# A minibinder interface on Nep1

The surface that the binder covers on the ribosomal RNA small subunit methyltransferase Nep1 of Pyrococcus furiosus comprises a helix, neighbouring strands and the loops around them. Helix and strands form a hydrophobic patch, bordered by charged side chains and exposed backbone.

The target sequence is: MKKRLHLIIADSELELVPESIIDHPAIVNYAKRRKKKPEKIILDSTYHHAALRQLEDGERRGRPDIVHICLLNALDSILNKEDRLRVYVHTRNDEVIYVDPSTRLPRNYNRFIGLMESLFEKKVVPEDLQLLRLEKKTLAELINEISPDAVFIMHENGEFMIPKHFGKLLASFKKPVVIVGGFPHGDFRSKVEGVKISLYREPLMAWTIVNEVIVSYEWEVIK

The starting minibinder, of 91 residues, is: SKKKRRLKLETEIIDNDGKKGGLNYTVTFRVINLDTGETSPFSFPVKNEKSAQLLAALAQSLIEDSEDAGNEDAAEDLRKRLKRIVKRLNQ

Folding the sequences together gives this model.
């Protein structure tokens, strides 16, 4: 009945420190400073750079800041305040974070990291309000659960159209899904079916794409 | 004031009634130049109704985008872009 945009930040570089590097000196020393077990710490390239060299795709991993900025912008948008947005995070490890639209995320990055560490440990935070919920789930499974009438993948090699026309396109569907990569560079690792769209002739940061998509759709559905 | 359109897109979705080997719908387009009356027809078969509706909606957005960009052969541009999209949709 009410049209809503479903926005997935997909293949996001948000994960706990992988088991293969738990004993690395950079990880061990950071864990001591945090007074936290290494396996319960969110991987962050800012602090764990030396250890990332041992990981497959290490040069793009440990970027929870991308998810943080995307979520801050999405949750504070007019579109979300008008109950016209649903936001999801899908991670490189096939985990889905369901985000209640009323969620107020910490603007402070270190507090966001602490919140993510709690979420990955407890699977639901806060337990009583269940505003954030984490489940094992592939991107395809999440899309099937949403059951959209159209799926669009924001991709630099996609069919070009300016945000104005993309917004009109989205508004012509009852339940459109838009997928934005939650990674700094490279391509989706997940198999993603949908129409690839490009909004600009140069690559854009994930949070810029999120804003352009949200505002474009907002213009069409909010009076 | 509203932007004046020089092109009109007419779209029809036809159920192939199982007669096209898994490509169950055909989407027919007519791009009409409102200044000259020139009409450019073309069509594409697609697998299912969702793909047909998606292609129709994409066509409308793409023709407007092409017109706003000042493309002098927007109908051919649309046909080529939709051909690429259909090839991927039917894989």
């Amino acid at each position: 009945m009410k049209k809503r945009l479903h926005l997935i930040i997909a293949d996001s570089e948000l994960e706990l420190v992988p088991e293969s590097i738990i004993d690395h000196p950079a990880i061990v020393n950071y864990a001591k400073r945090r007074k936290k077990k290494p396996e319960k710490i969110i991987l962050d390239s800012t602090y764990h750079h030396a250890a990332l060299r041992q990981l497959e795709d290490g040069e793009r991993r440990g970027r929870p800041d991308i998810v943080h900025i995307c979520l801050l912008n999405a949750l504070d948008s007019i579109l979300n305040k008008e109950d016209r947005l649903r936001v999801y995070v899908h991670t490189r490890n096939d985990e889905v974070i369901y985000v209640d639209p009323s969620t107020r995320l910490p603007r402070n990055y270190n507090r966001f990291i602490g919140l993510m560490e709690s979420l990955f440990e407890k699977k639901v935070v806060p337990e009583d309000l269940q505003l954030l919920r984490l489940e094992k789930k592939t991107l395809a499974e999440l899309i099937n659960e949403i059951s959209p009438d159209a799926v669009f993948i924001m991709h630099e090699n996609g069919e070009f159209m300016i945000p104005k026309h993309f917004g009109k396109l989205l508004a012509s569907f009852k339940k459109p899904v838009v997928i934005v990569g939650g990674f700094p560079h490279g391509d989706f690792r997940s198999k993603v079916e949908g129409v690839k769209i490009s909004l600009y002739r140069e690559p854009l940061m994930a949070w810029t794409i999120v804003n352009e998509v949200i505002v474009s759709y907002e213009w069409e559905v909010i009076k | 004031s509203k932007k004046k359109r020089r092109l009109k897109l007419e779209t029809e979705i036809i159920d192939n009634d199982g007669k096209k080997g898994g490509l169950n719908y055909t989407v027919t387009f007519r791009v009409i130049n409102l200044d000259t009356g020139e009409t450019s027809p073309f069509s594409f078969p697609v697998k299912n109704e969702k793909s047909a509706q998606l292609l129709a909606a994409l066509a409308q957005s793409l023709i407007e985008d092409s017109e706003d960009a000042g493309n002098e052969d927007a109908a051919e541009d649309l046909r080529k872009r939709l051909k690429r999209i259909v090839k991927r949709l039917n894989q």

All structures and binding outcomes described here come from computation, and none has been measured.

In the starting design, the binder's first helix lays L54, A57, L58 and L62 across target residues F152, M161, L169, F173 and V195. Its second helix presents R81 and R84 to target E159. Throughout, residues numbered above 91 belong to the target and the rest to the binder. Each round mutates the baseline, the best design so far, and is judged against it.

## The first helix and the hydrophobic patch

Round 1 combines R5F and L54Y. R5, in a loop, only grazes target H165, while L54 rests on F152 and F173. Put simply, the pair is predicted to make the binder stick far less tightly, and the baseline stands. F5 finds no lasting contact. Y54 adds A150 and V195 to its packing partners and hydrogen-bonds to the V151 backbone, while S61 loses its hydrogen bond to the H165 backbone. Tyrosine may be too bulky for the helix to sit well, but R5F could also be responsible.

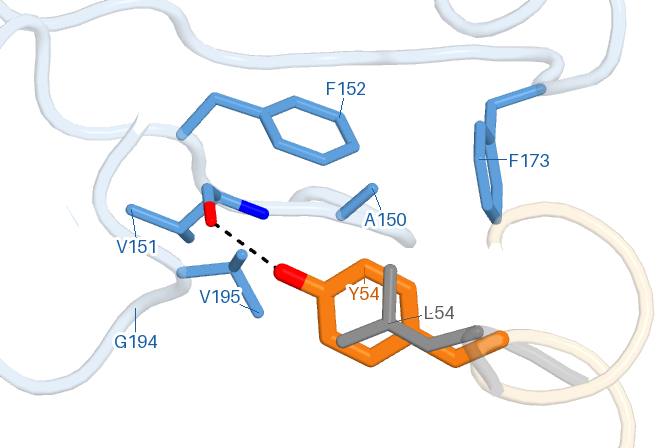
L54Y is shown near target A150, V151, F152, F173 and V195, with the old side chain gray, the new one orange and target residues blue. These views use one predicted model apiece and draw its polar contacts as dashes; the text follows the consensus of the predictions, so the two can differ.

Round 2 introduces K50R and E64Q. K50 hydrogen-bonds to the backbone of target P148, and E64 forms a salt bridge with K168. The binder with both mutations roughly matches the baseline in predicted binding and is not kept. R50 preserves the hydrogen bond, and Q64 lies against H165 with no salt bridge, suggesting that the charge pair is dispensable.

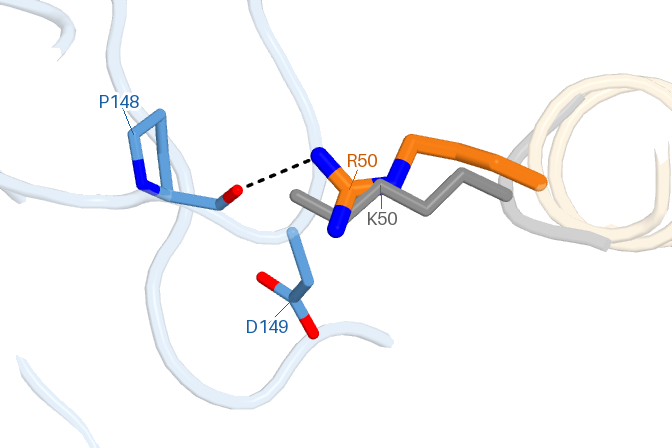
K50R is shown beside target P148 and D149.

Round 3 makes Q53I, at a first-helix position with no stable target contact. In this model, the mutation appears to leave the binder worse at binding, and it is dropped. I53 merely brushes F173, while K50 and S61 lose their hydrogen bonds to the target backbone. The added hydrophobic surface probably buries too little to repay that disturbance.

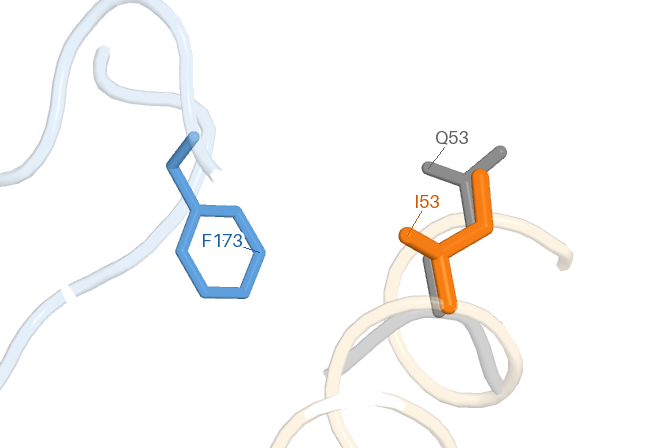
Q53I is shown with target F173.

Round 4 tests Q60E, at another first-helix glutamine without a steady partner on the target. Taken on its own, it appears about neutral for predicted binding, and the baseline is unchanged. E60 also stays clear of the target, which likely explains why the new charge matters little.

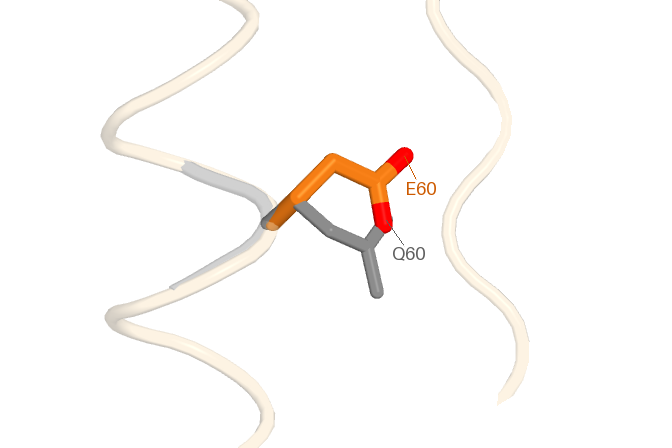
Q60E is shown with no target residue near enough to be drawn.

Round 5 makes S61W. The serine touches target M161 and hydrogen-bonds to the H165 backbone. The mutation renders the binder more potent in predicted binding and enters the baseline. W61 spreads over M161, H165, K168 and L169, and D65 gains a hydrogen bond to H165. The broad indole ring plausibly covers nonpolar surface on the target helix that serine cannot reach.

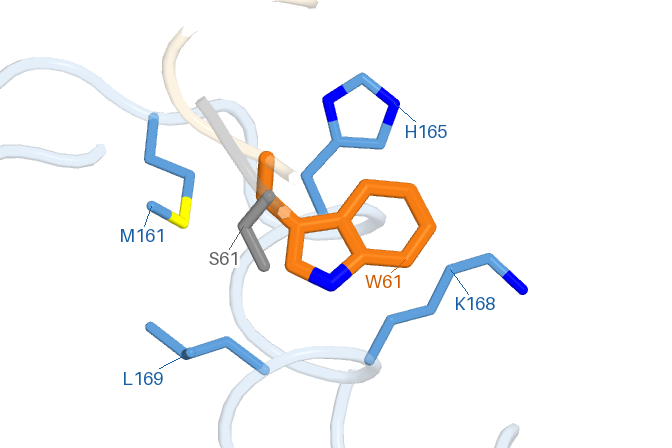
S61W is shown against target M161, H165, K168 and L169.

## The two helices around the E159 loop and the K196 strand

Round 6 pairs W61A with R88Q. W61 lies along the target helix, while R88, on the binder's second helix, sits near the like charge of target K196. In this variant, predicted recognition of the target is essentially intact, and the baseline stays. A61 retains only M161, D65 loses its hydrogen bond to H165, and Q88 bonds to the K196 backbone. Lost packing and relieved repulsion may offset one another.

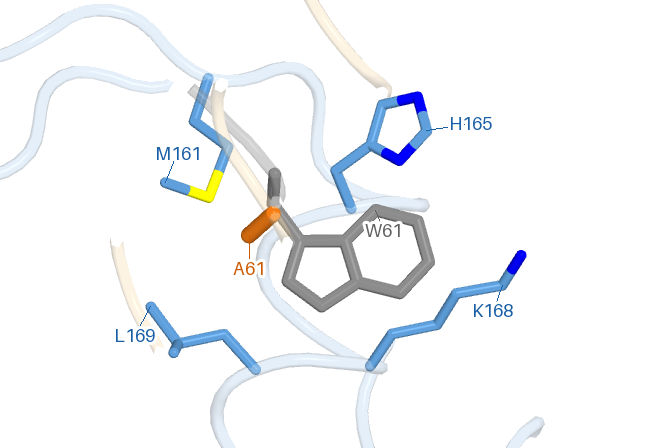
W61A is shown facing target M161, H165, K168 and L169.

Round 7 combines I85V with R88Q. I85 contacts target E159 and V195, and R88 is again close to K196. The two mutations are predicted to make the binder stick more tightly, and both are carried forward. V85 keeps V195, Q88 hydrogen-bonds to the K196 backbone, L89 replaces L58 against V195, and L54 reaches A150. Exchanging repulsion for a hydrogen bond is a plausible cause, although the smaller valine may contribute.

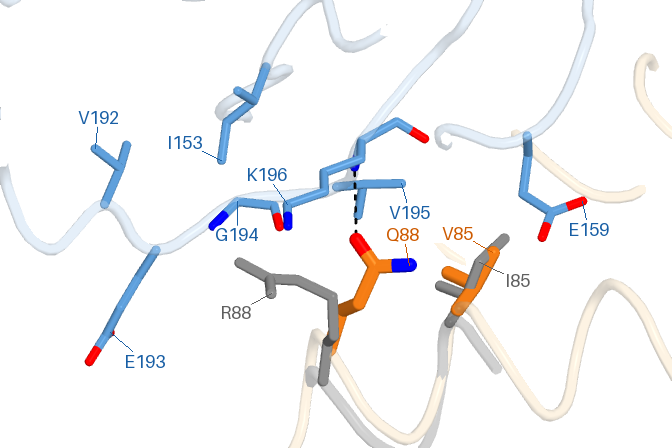
R88Q and I85V are shown with target residues including E159, V195 and K196.

Round 8 makes K50R and R81K. K50 bonds to the target's P148 backbone, while R81 lies against E159, forms a salt bridge with it and bonds to the F160 backbone. The resulting binder is predicted to underperform the baseline and is set aside. R50 keeps its bond and adds contact with D149, but K81 touches E159 without either polar interaction. Since K50R was tolerated in round 2, R81K is the likelier cause: lysine cannot readily span two partners as arginine's guanidinium group does.

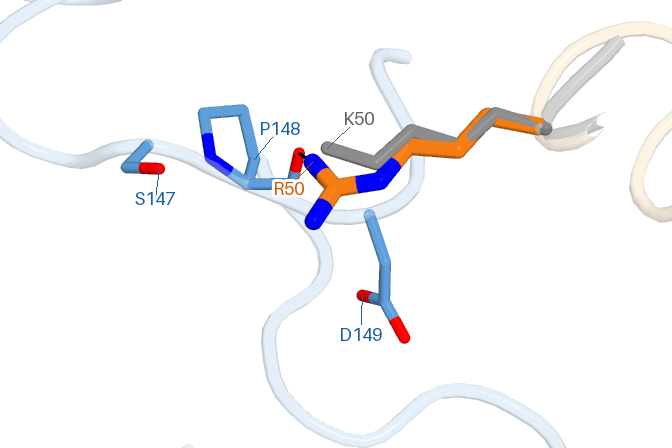
K50R is shown near target S147, P148 and D149.

Round 9 introduces W61I and V85R. W61 covers target M161, H165, K168 and L169, and V85 rests on V195. In this model, the pair appears to leave the binder far worse at binding, and neither is kept. I61 touches the same residues as tryptophan, whereas R85 leaves V195 for a salt bridge with E159. A long, charged side chain probably suits this hydrophobic seat poorly, though the β-branched isoleucine may share the cost.

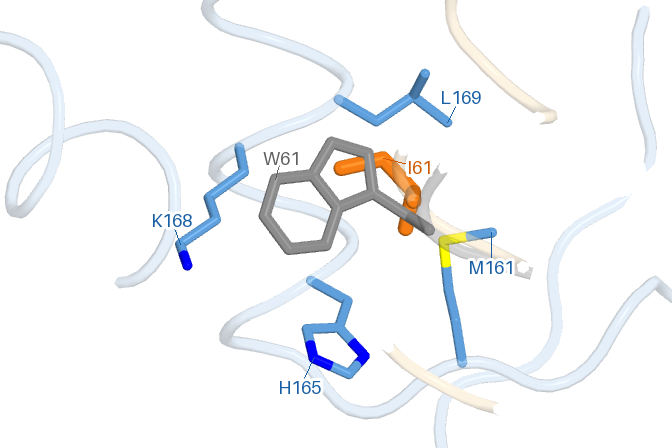
W61I is shown with target M161, H165, K168 and L169.

Round 10 tests E64V and R81I. In this baseline E64 leans on target H165, and R81 engages E159 and the F160 backbone. Taken together, the mutations are predicted to disfavor binding and are discarded. V64 still meets H165 and I81 still meets E159, but the salt bridge and backbone hydrogen bond vanish. As in round 8, the result points toward the polar contacts of R81 without isolating them.

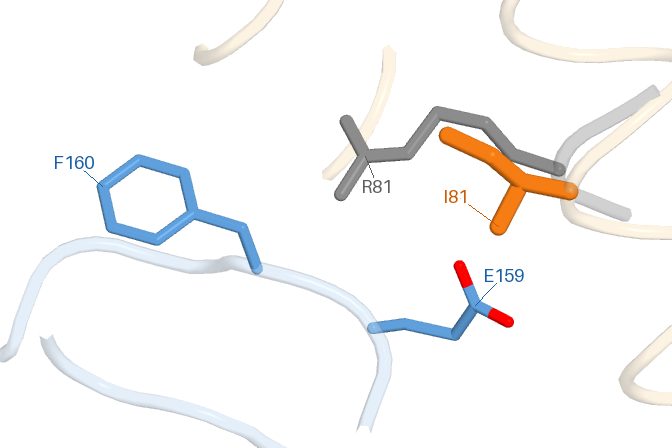
R81I is shown beside target E159 and F160.

Round 11 makes E67W, where the first-helix glutamate only skims target F160. The mutation renders the binder neither clearly more nor less potent in predicted binding, so the baseline holds. W67 settles against F160, Y200 and R201, but these peripheral contacts apparently add little.

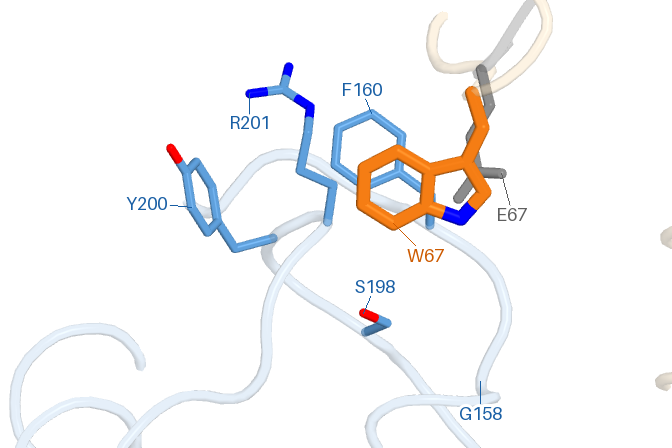
E67W is shown with target residues including F160, Y200 and R201.

Round 12 combines E67W, again at the edge of target F160, with R84G, which replaces a salt-bridge partner of E159. In this variant, predicted recognition is far poorer, and the baseline is retained. Neither new residue holds a steady target contact, and K50 loses its bond to P148. Because E67W alone is about neutral, R84G is the likely cause. Glycine removes the charge pair and may also destabilize the second helix.

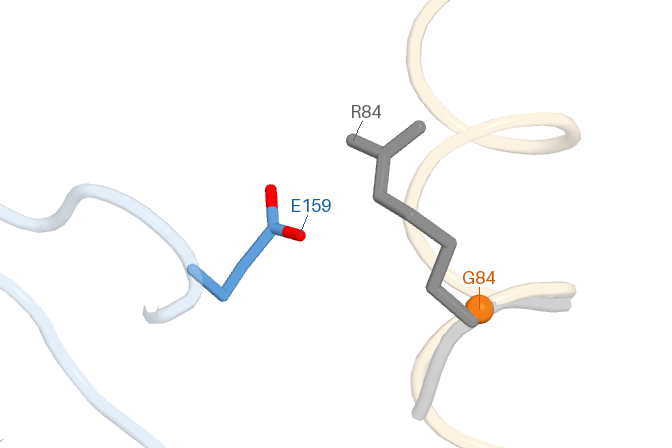
R84G is shown opposite target E159.

## The first helix from the F173 patch to K164

Round 13 introduces L54I and D65Q. L54 contacts target A150, F152, F173 and V195. D65 lies against F160, M161, I162 and H165, hydrogen-bonding to H165 and the I162 backbone. The pair is predicted to make the binder stick slightly more tightly and joins the baseline. I54 keeps all its partners except V195. Q65 bonds to the backbones of both F160 and I162, D68 takes up a bond to H165, and W61 loses contact with M161. Glutamine's longer amide, both donor and acceptor, may suit this exposed backbone, but the two mutations are not tested apart.

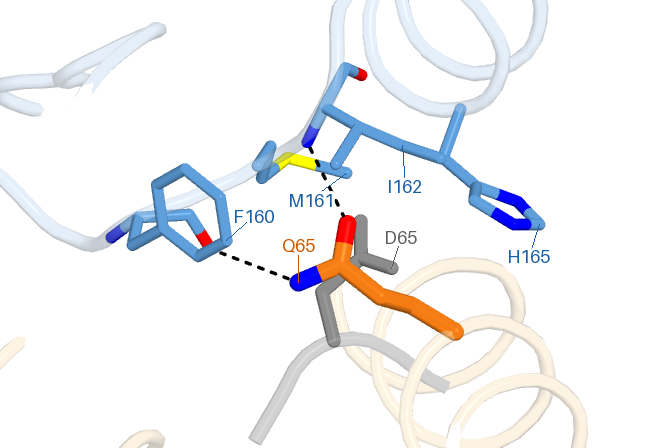
D65Q is shown with target F160, M161, I162 and H165.

Round 14 makes I54V and E64A. I54 sits on target A150, F152 and F173, while E64 now has only glancing contact with H165. This binder approximately matches the baseline in predicted binding and is not adopted. V54 keeps the same partners, A64 remains marginal, and D68 gains a salt bridge with K164. A smaller aliphatic residue seems sufficient at position 54.

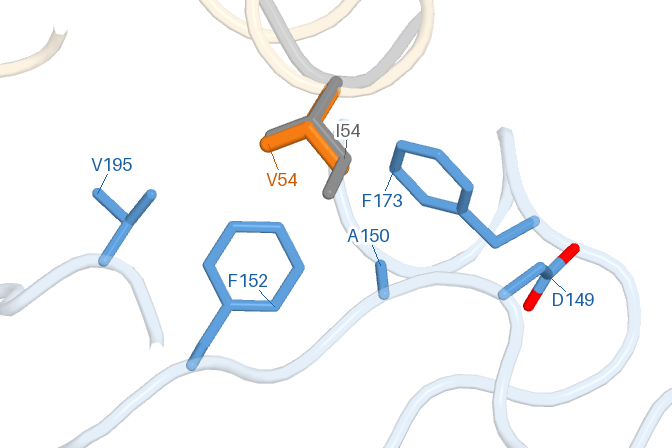
I54V is shown among target residues including A150, F152 and F173.

Round 15 pairs W61A with D68E. W61 at this stage contacts target K168 and L169 and hydrogen-bonds to S172, and D68 bonds to H165. In this model, the pair appears to leave the binder slightly better at binding, and both are kept. A61 only brushes M161, H165 and L169, while E68 retains the H165 bond and adds a salt bridge with K164. Glutamate's extra reach may compensate for the lost ring, which may itself matter less now that it has left M161.

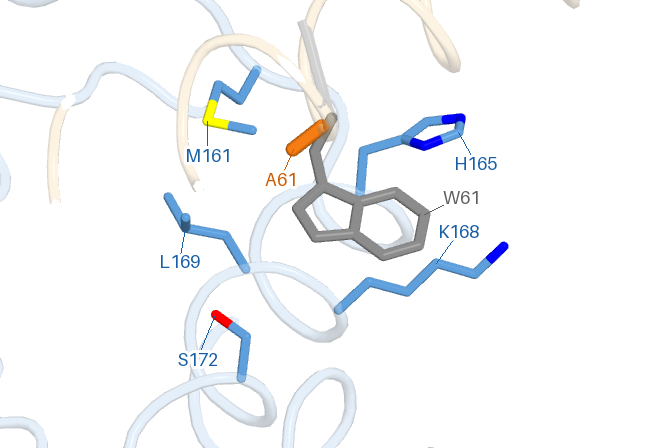
W61A is shown near target M161, H165, K168, L169 and S172.

Round 16 tests E64L and E68N. E64 lightly touches target H165 and K168, and E68 engages K164 and H165. Predicted recognition is poorer in this variant, so the baseline stands. L64 rests on H165, but N68 has no lasting contact. The shorter, neutral side chain probably cannot replace glutamate, although an effect of leucine cannot be excluded.

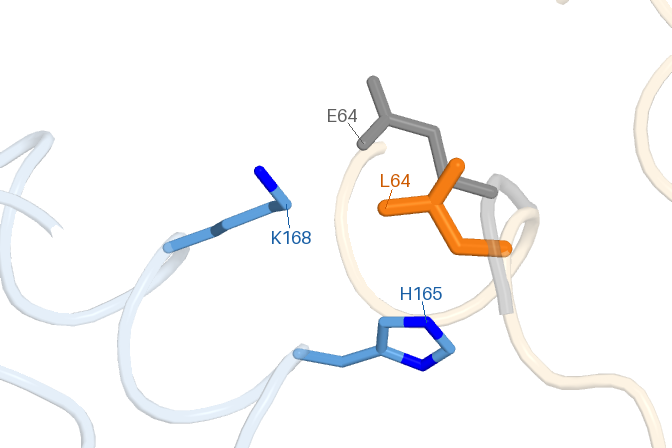
E64L is shown beside target H165 and K168.

## The interface as a whole

The best design is that of round 15, which differs from the start by L54I, S61A, D65Q, D68E, I85V and R88Q. Its predicted binding is far better than that of the starting design, and its interface is modelled with confidence.

Its sequence is: SKKKRRLKLETEIIDNDGKKGGLNYTVTFRVINLDTGETSPFSFPVKNEKSAQILAALAQALIEQSEEAGNEDAAEDLRKRLKRVVKQLNQ

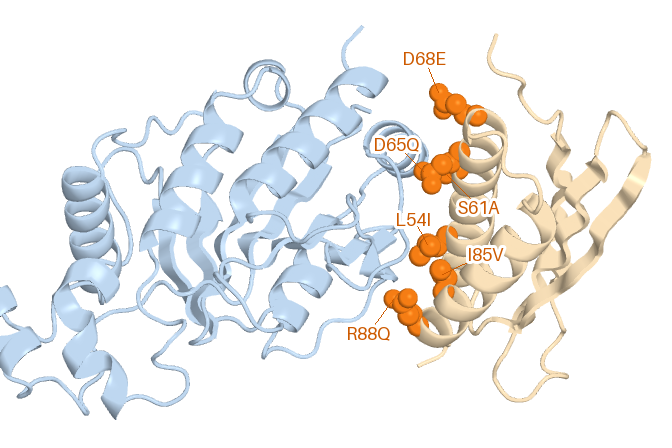
The whole final complex is shown with the target pale blue, the binder pale orange and the side chains that differ from the start as orange spheres.

On the first helix, the predictions favor compact aliphatic side chains over the target's hydrophobic patch, with leucine, isoleucine or valine at position 54 alongside the unvaried A57, L58 and L62. Polar residues with sufficient reach flank them: K50 at the P148 backbone, Q65 at the I162 backbone and E68 at K164 and H165. Position 61 depends on context, since tryptophan improves on serine yet the best design carries alanine. Positions 60, 64 and 67 appear to contribute little.

On the second helix, the predictions favor arginines at 81 and 84 facing target E159, a small hydrophobic residue at 85 against V195, and a neutral hydrogen-bonding residue at 88 beside K196. They disfavor isoleucine at 53 and glycine at 84. On the less direct evidence of paired mutations, they also argue against tyrosine at 54, asparagine at 68, lysine or isoleucine at 81, and arginine at 85.